# A nanobody against a putative pterin-4-alpha-carbinolamine dehydratase

The target is a putative pterin-4-alpha-carbinolamine dehydratase from Pseudomonadota, or possibly one domain of it. The binder is a 120-residue nanobody.

Target sequence: MSTALSEKTCSACRGGVPSLDTDEAGKLLAEVPEWQLNDDATLLSREFRFDNFRQAMTFAGQVGELAEEQGHHPVITFGWGFCRIETQTRKIHGLHENDFILAAKIDELLN

Starting nanobody: EVQLVESGGGVVQPGGSLRLSCAASGFKFSLAIMSWVRQAPGKGPEWVSSIDDVFNTILYADSVKGRFTISRDNSKNTLYLQMNSLRPEDTALYYCAKENVGLKEKFDYSSQGTLVTVSS

Predicted starting complex, target first:
Amino acid sequence: MSTALSEKTCSACRGGVPSLDTDEAGKLLAEVPEWQLNDDATLLSREFRFDNFRQAMTFAGQVGELAEEQGHHPVITFGWGFCRIETQTRKIHGLHENDFILAAKIDELLN
Amino acid sequence: EVQLVESGGGVVQPGGSLRLSCAASGFKFSLAIMSWVRQAPGKGPEWVSSIDDVFNTILYADSVKGRFTISRDNSKNTLYLQMNSLRPEDTALYYCAKENVGLKEKFDYSSQGTLVTVSS
């Protein structure tokens, strides 16, 4: 059995490695089905909804600490009732397995 | 699966001390807001204290300020409550709780609780 994405740890990404293509990204997306790819599969995102600003801020802080632990950092946008997370791997101008690992771990914060 | 198991309750005289522990598993403990809640006989649940390491926030109910100290050890996935200067009104079943983010239901509670009885 393969290891679940949420059980993996983000690793350093070397420059010059090609980003995931649409087929590869799509396979990993199946493991985080509530996340969305942009049109060219270079950005992975999800918007989380909450009742108020305090909940959104709490979640954003938890995501931030998780990102620090993993060494892989998303853009986090939050306001009253929402928190949107966008992840990509800038060194390769697209997506890496790390983006999906981080997404899976973020989903587990809601457990 | 979120699991929370408390220990450390017992019978103590007024003015005494007890230290409660809560062993946690099934979630990322270091990122969670953790709380102690108590329920005295014949009464509803009462929030006691919360700790949030992400924002470095510790809060206490007015009834326990200065007497109780919440702490956690993230390396052991364990939450603590040091209870000093205990009074008969602190007699209760004590539960630890994990705060849930975002939904109307705010907490996962331990199933058993640990009983603290303060009497001479």
């Amino acid at each position: 059995m393969s290891t679940a994405l949420s059980e993996k740890t983000c690793s350093a990404c070397r420059g010059g490695v090609p980003s995931l293509d649409t087929d590869e990204a799509g396979k990993l997306l199946a493991e985080v089905p509530e996340w969305q790819l942009n049109d060219d599969a270079t950005l992975l995102s999800r918007e989380f909804r909450f009742d108020n600003f305090r909940q959104a801020m709490t979640f954003a802080g938890q995501v931030g600490e998780l990102a620090e632990e993993q060494g892989h950092h998303p853009v986090i946008t939050f306001g009253w009732g929402f928190c949107r997370i966008e992840t990509q791997t800038r060194k390769i101008h697209g997506l890496h397995e790390n983006d999906f690992i981080l997404a899976a771990k973020i989903d587990e914060l809601l457990n | 699966e979120v699991q929370l198991v408390e220990s450390g309750g017992g019978v103590v005289q007024p003015g005494g001390s007890l230290r409660l522990s809560c062993a946690a598993s099934g979630f990322k403990f270091s990122l969670a807001i953790m709380s102690w809640v108590r329920q005295a006989p014949g009464k509803g649940p009462e929030w006691v204290s919360s700790i949030d390491d992400v924002f470095n926030t510790i809060l206490y109910a007015d009834s326990v300020k200065g007497r109780f100290t919440i702490s956690r050890d993230n390396s052991k996935n364990t939450l603590y409550l040091q209870m000093n200067s205990l009074r008969p009104e602190d007699t209760a079943l004590y539960y630890c709780a994990k705060e849930n983010v975002g939904l109307k239901e705010k907490f996962d509670y331990s199933s058993q609780g640990t009983l603290v009885t303060v009497s001479s």

The site on the target is mostly helical, taking in residues from Q55 to E69 and from E108 to L110, along with loop residues F50 and N111. Numbering runs sequentially along each chain and follows no antibody scheme. Target residues are labelled as such, and all others belong to the nanobody.

At the start, L31, V54 and F55 lie against the target's M57 to L66 stretch, and V101 meets target F50. K28 forms a salt bridge with target E69, while K98 hydrogen-bonds to the backbone of target N111.

Every structure and binding outcome here is a computed prediction, not a measurement. Each mutant is built on the current lead, the best design so far, and compared with it.

## The helical face and its surroundings

The first mutant combines F55→I and G102→K. F55 rests against target M57 and G61, while G102 only grazes target F50 and Q55. The pair appears highly detrimental to predicted binding, and no reliable bound arrangement emerges. Isoleucine may cover the helix less well than a flat ring, or lysine may not fit where glycine sits, but the two effects cannot be separated.

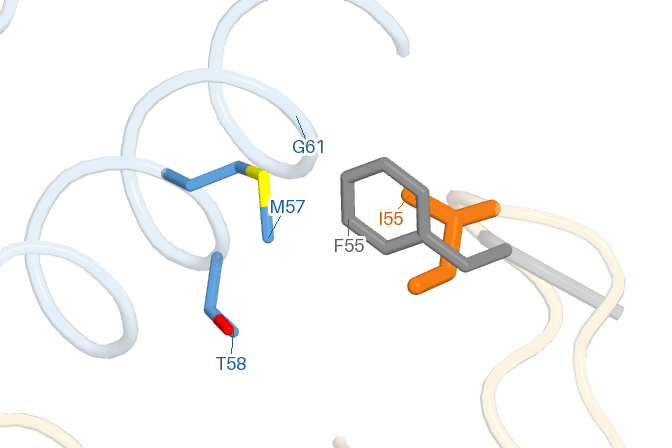
F55→I, with the old side chain in gray, the new one in orange and target M57, T58 and G61 in blue. In every panel, a dashed line is a polar contact in that particular model; the text follows the consensus of the predictions, so the two can differ.

Next come S30→H and V101→L. S30 makes glancing contact with target E69, and V101 lies against target F50. Compared with the current lead, this mutant shows a gain in predicted affinity, and both mutations carry forward. H30 leans on target E69 and hydrogen-bonds to it, while L101 nestles against target Q55, T58 and F59. Either larger side chain may help by reaching farther. The gain comes despite losing the K28 salt bridge, the K98 hydrogen bond and V54's contact with target E65.

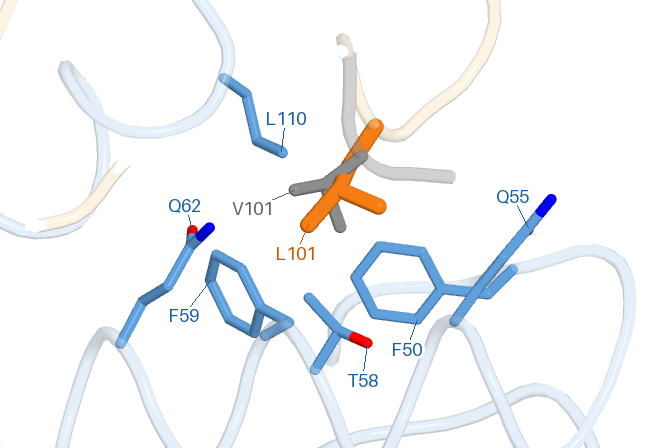
V101→L among target F50, Q55, T58, F59, Q62 and L110.

H30→A and F55→Y alter the partner of target E69 and the ring over target M57 and G61. Predicted binding under this pair is severely impaired, and the nanobody cannot be placed with confidence. Alanine cannot make histidine's side-chain hydrogen bond, which is a plausible cause, though this mutant alone cannot clear the tyrosine.

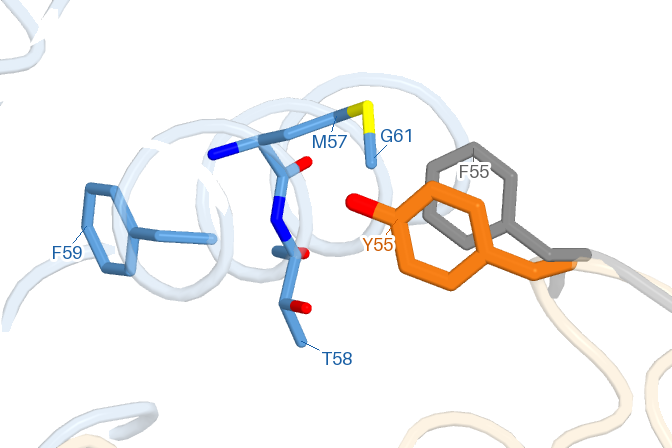
F55→Y, laid onto the earlier design's pose, beside target M57, T58, F59 and G61.

D108→H replaces an aspartate that has no consistent contact with the target. The mutant is predicted to bind about as tightly as the current lead, so D108 stays. Histidine finds no steady partner either, which probably explains the tolerance. A salt bridge appears between K106 and target D51 without evident benefit.

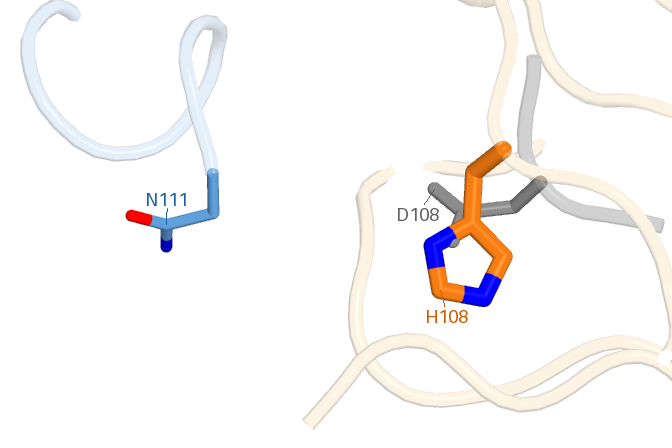
D108→H, shown with target N111.

I33→Y and F55→L change a residue that brushes target T58 and the ring covering target M57 and G61. For this mutant, we'd expect weaker binding than the current lead's. Y33 only skims target R54 and Q62, and L55 keeps target M57 but loses target G61. Glycine leaves a flat patch on a helix that a ring may cover better, although either mutation could be responsible. New contacts, L101 with target F50 and K106 with target D51, do not compensate.

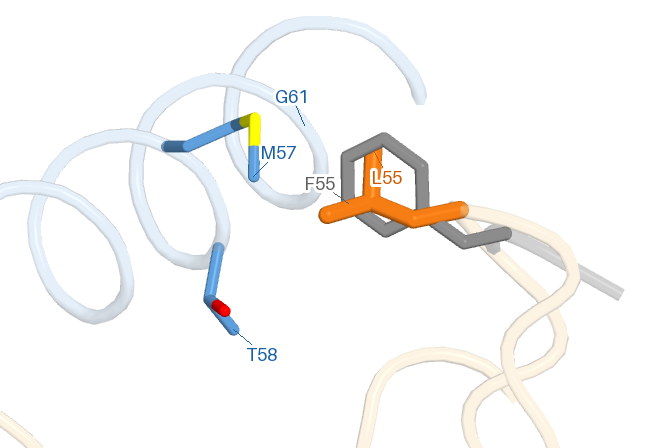
F55→L next to target M57, T58 and G61.

I33→L, alone, changes the same light contact with target T58. It appears strongly detrimental to modelled binding, leaving no dependable pose. So faint a contact does not explain so large a loss. Perhaps isoleucine's branching near the backbone helps shape the binding loops.

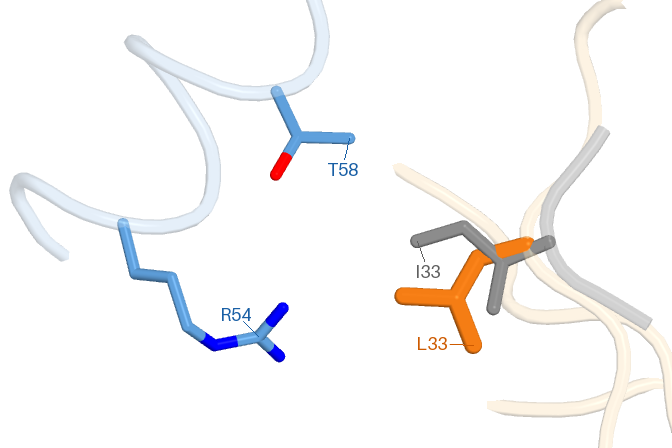
I33→L near target R54 and T58.

## The target's C-terminus and the patch around its F59

K98→R swaps one positive residue for another where the current lead just reaches target N111. Relative to that lead, the mutant shows a loss of predicted affinity. R98 hydrogen-bonds to the backbone of target N111 and I33 settles against target T58, but L101 loses target Q55. The bulkier arginine may gain its bond at the cost of nearby packing.

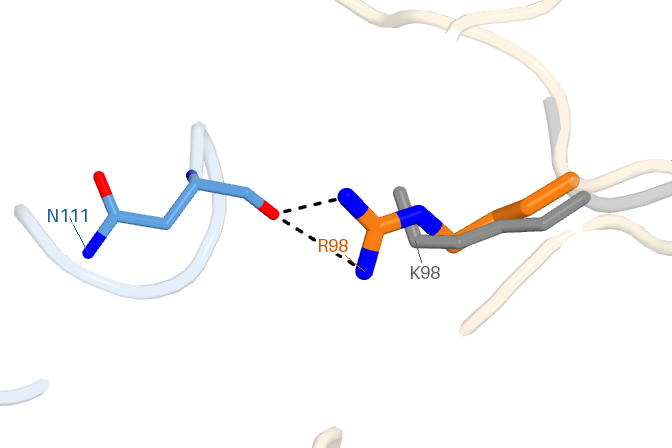
K98→R beside target N111.

L101→S replaces the leucine lying against target Q55, T58 and F59. Computed binding is greatly impaired, with no trustworthy model of the complex. Serine is small and polar, so it probably leaves this partly hydrophobic patch uncovered.

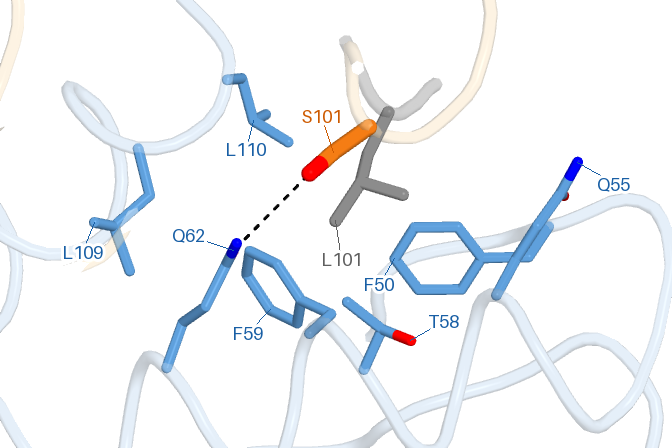
L101→S among target F50, Q55, T58, F59, Q62, L109 and L110.

## Along the target helix, from E69 to M57

H30→N changes the residue that both rests on target E69 and hydrogen-bonds to it. We'd expect binding on par with the current lead's, and H30 is retained. Asparagine keeps the bond without the packing. Meanwhile K28 regains its salt bridge to target E69, L31 meets target L66 and V54 meets target E65. Hydrogen bonding may be what matters most at position 30, or these other contacts may offset the missing ring.

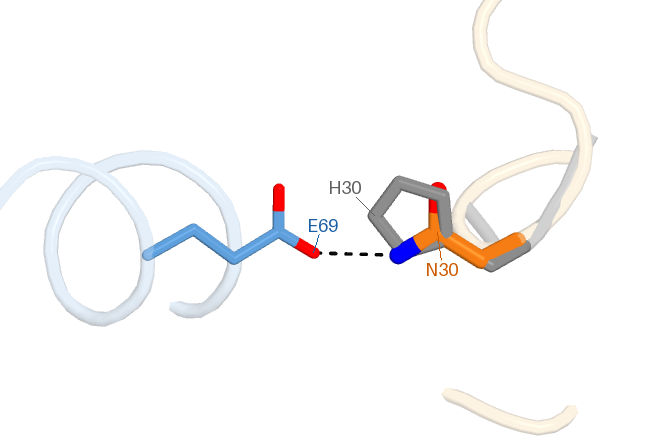
H30→N beside target E69.

L31→T alters a residue whose side chain lies on target E65 and which makes a backbone hydrogen bond with target Q62. The prediction is a far looser binder than the current lead, with no well-defined placement. A backbone bond could in principle survive the swap, so the likelier problem is threonine's shorter, more polar side chain.

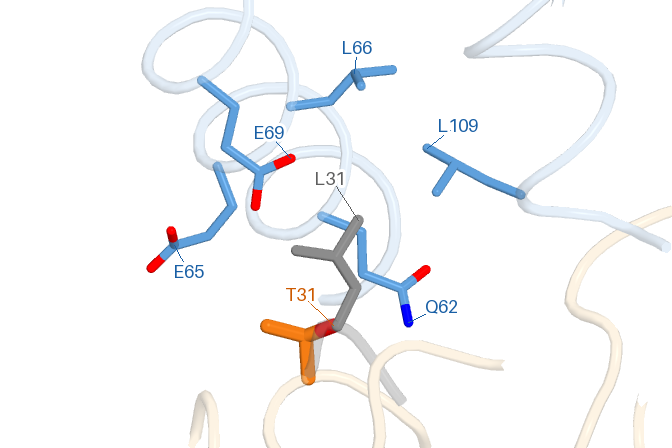
L31→T with target Q62, E65, L66, E69 and L109.

F55→Q and K98→S replace the ring on target M57 and G61 and the lysine grazing target N111. Together they appear very harmful to predicted binding, and the complex is too uncertain to read contacts from. Losing the aromatic surface, lysine's reach and charge, or both could account for it.

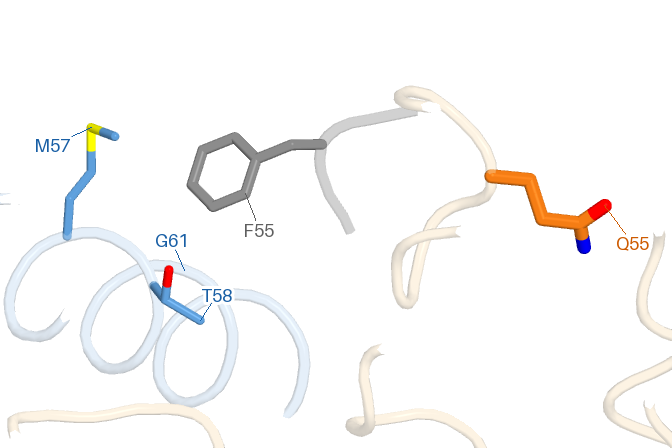
F55→Q, laid onto the earlier design's pose, near target M57, T58 and G61.

F55→Y now comes with L103→K. F55 covers target M57 and G61, whereas L103 has no stable target partner. Against the current lead, this mutant gains predicted affinity, and both mutations are kept. Y55 preserves the packing and adds hydrogen bonding to the backbone of target M57 and G61, while K103 lightly touches target L110 and N111. I33 also closes onto target T58, and V54 onto target E65.

The tyrosine hydroxyl is an appealing explanation, but neither mutation is isolated. The result does suggest that H30→A was the liability in the earlier tyrosine mutant.

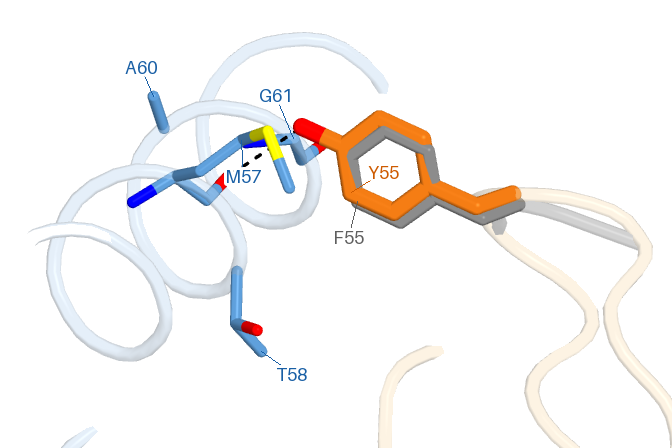
F55→Y against target M57, T58, A60 and G61.

Y55→R exchanges that ring, with its packing and bonding to target M57 and G61, for a flexible cation. Modelled binding is impaired. R55 hydrogen-bonds to target T58 but sits near the positive charge of target R54. Repulsion and the loss of tyrosine's contacts probably outweigh the new bond.

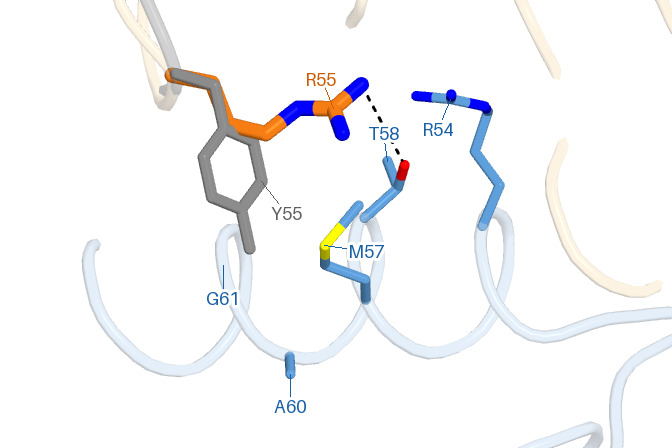
Y55→R with target R54, M57, T58, A60 and G61.

L31→F enlarges the residue that lies on target E65 and makes a backbone bond with target Q62. This mutant is predicted to bind more loosely than the current lead. F31 keeps the bond and spreads across target Q62, E65, L66, E69 and L109. Elsewhere, V54 shifts from target E65 to target Q62, K28 moves away from target K105, and I33 loses its packing against target T58. The ring may reseat the nanobody, so broader local contact need not mean a better overall fit.

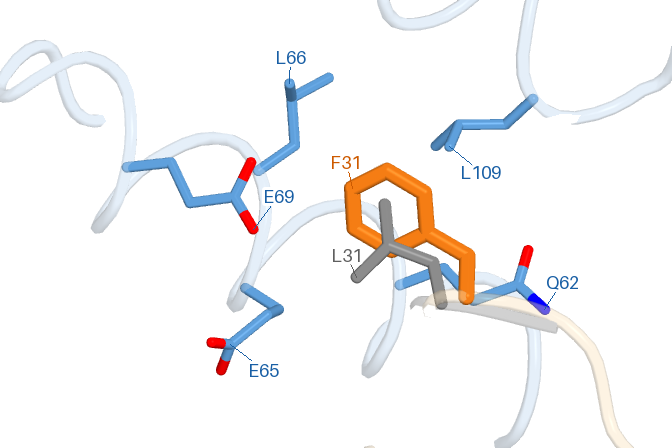
L31→F among target Q62, E65, L66, E69 and L109.

I33→S shortens a side chain that now rests against target T58. Here we'd expect weaker binding than the current lead's. Serine makes no lasting target contact. Since leucine also fares poorly here, isoleucine's particular shape seems to matter beyond its hydrophobicity.

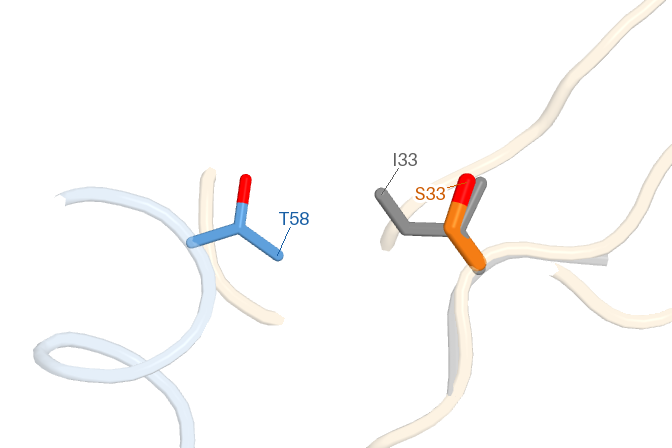
I33→S near target T58.

## The target's C-terminal stretch

K98→Q and K103→H replace lysines in light contact with the target: both skim target N111, and K103 also skims target L110. Compared with the current lead, the mutant shows a large loss of computed affinity and has no reliable docked arrangement. Positive charge near the end of the target chain may be useful, but these faint contacts do not reveal the cause or which mutation matters.

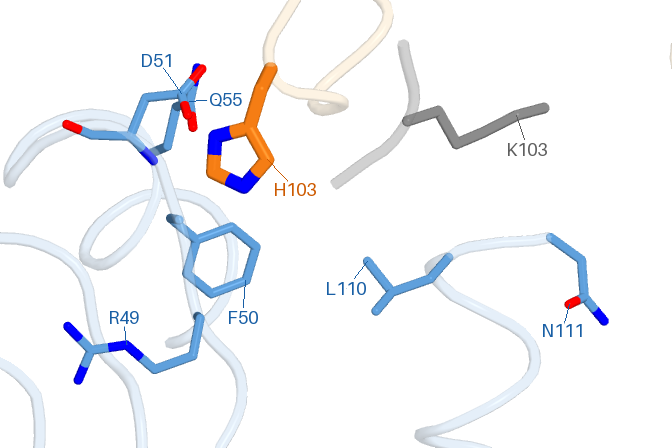
K103→H, laid onto the earlier design's pose, with target R49, F50, D51, Q55, L110 and N111.

K28→T changes a lysine that, in the current lead, touches target L66 and lies near target K105. Predicted binding is improved, and the mutation carries forward. T28 sits against target L109, L31 gains target L66 and L109, and V54 trades target E65 for target Q62. A short, neutral side chain probably relieves repulsion between the lysines and lets this loop settle onto the target's leucines.

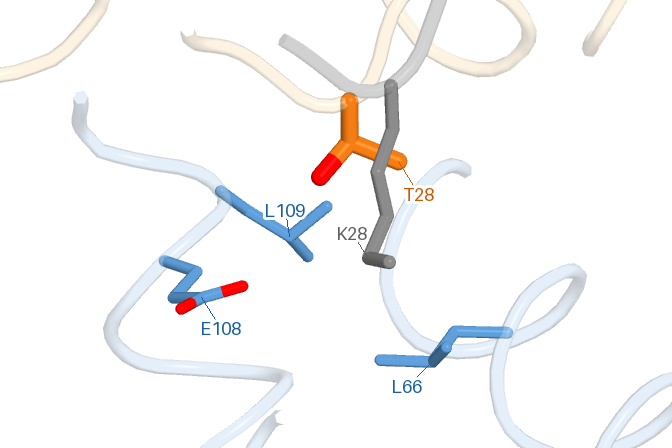
K28→T beside target L66, E108 and L109.

K98→Y replaces a lysine that, in this new lead, hydrogen-bonds to the backbone of target N111. The mutant is predicted to be a much looser binder. Y98 only grazes target N111, and K103 loses its packing there, although N100 picks up a bond to that residue's backbone. A rigid, uncharged ring seems a poor substitute for a slender, positive side chain.

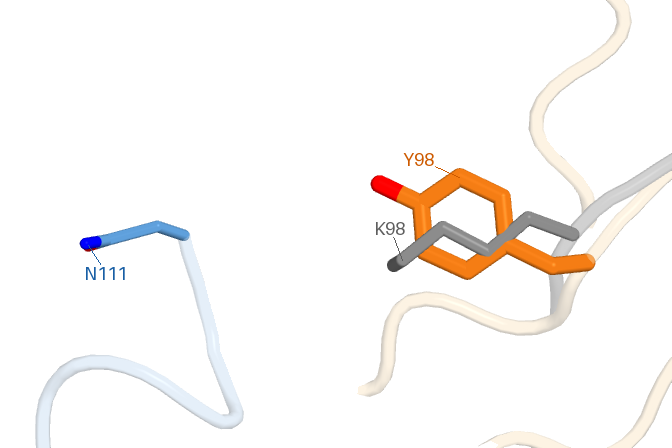
K98→Y next to target N111.

## The whole interface

The best design overall is the K28→T mutant, which also carries S30→H, F55→Y, V101→L and L103→K. Its predicted binding is far better than the starting design's, and its interface is modelled with confidence.

Final nanobody: EVQLVESGGGVVQPGGSLRLSCAASGFTFHLAIMSWVRQAPGKGPEWVSSIDDVYNTILYADSVKGRFTISRDNSKNTLYLQMNSLRPEDTALYYCAKENLGKKEKFDYSSQGTLVTVSS

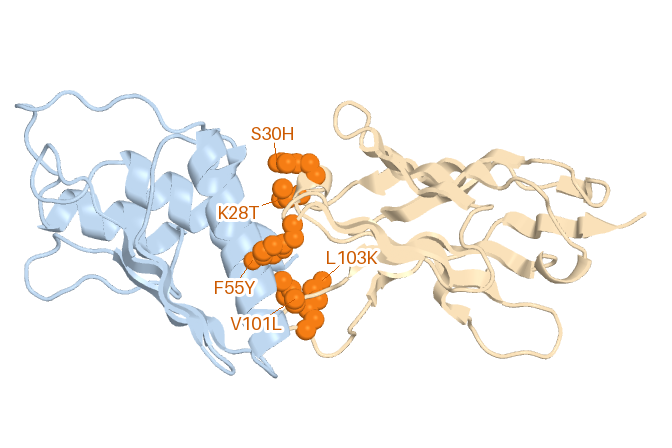
The final complex, with the target in pale blue, the nanobody in pale orange and side chains that differ from the start as orange spheres.

The predictions favor closely fitted hydrophobic side chains on the target's helices. L101 covers target F50, Q55, T58 and F59, where serine does badly. L31 meets target E65, L66 and L109, and outperforms both the smaller threonine and the larger phenylalanine. V54, never varied, lies on target G61 and Q62. Position 55 seems to want an aromatic ring over target G61, with tyrosine also bonding to the target backbone. Position 33 prefers isoleucine to leucine or serine, despite little direct contact.

Around this core, the predictions favor a hydrogen-bond donor at position 30 for target E69, either histidine or asparagine, and a short, neutral residue at position 28. Near target N111 they favor lysine over arginine or tyrosine at position 98. K103 fits there too, though its own contribution is untested. They argue against placing positive charges beside target R54 or K105, and against adding bulk that gains a local contact while disturbing the packing around it.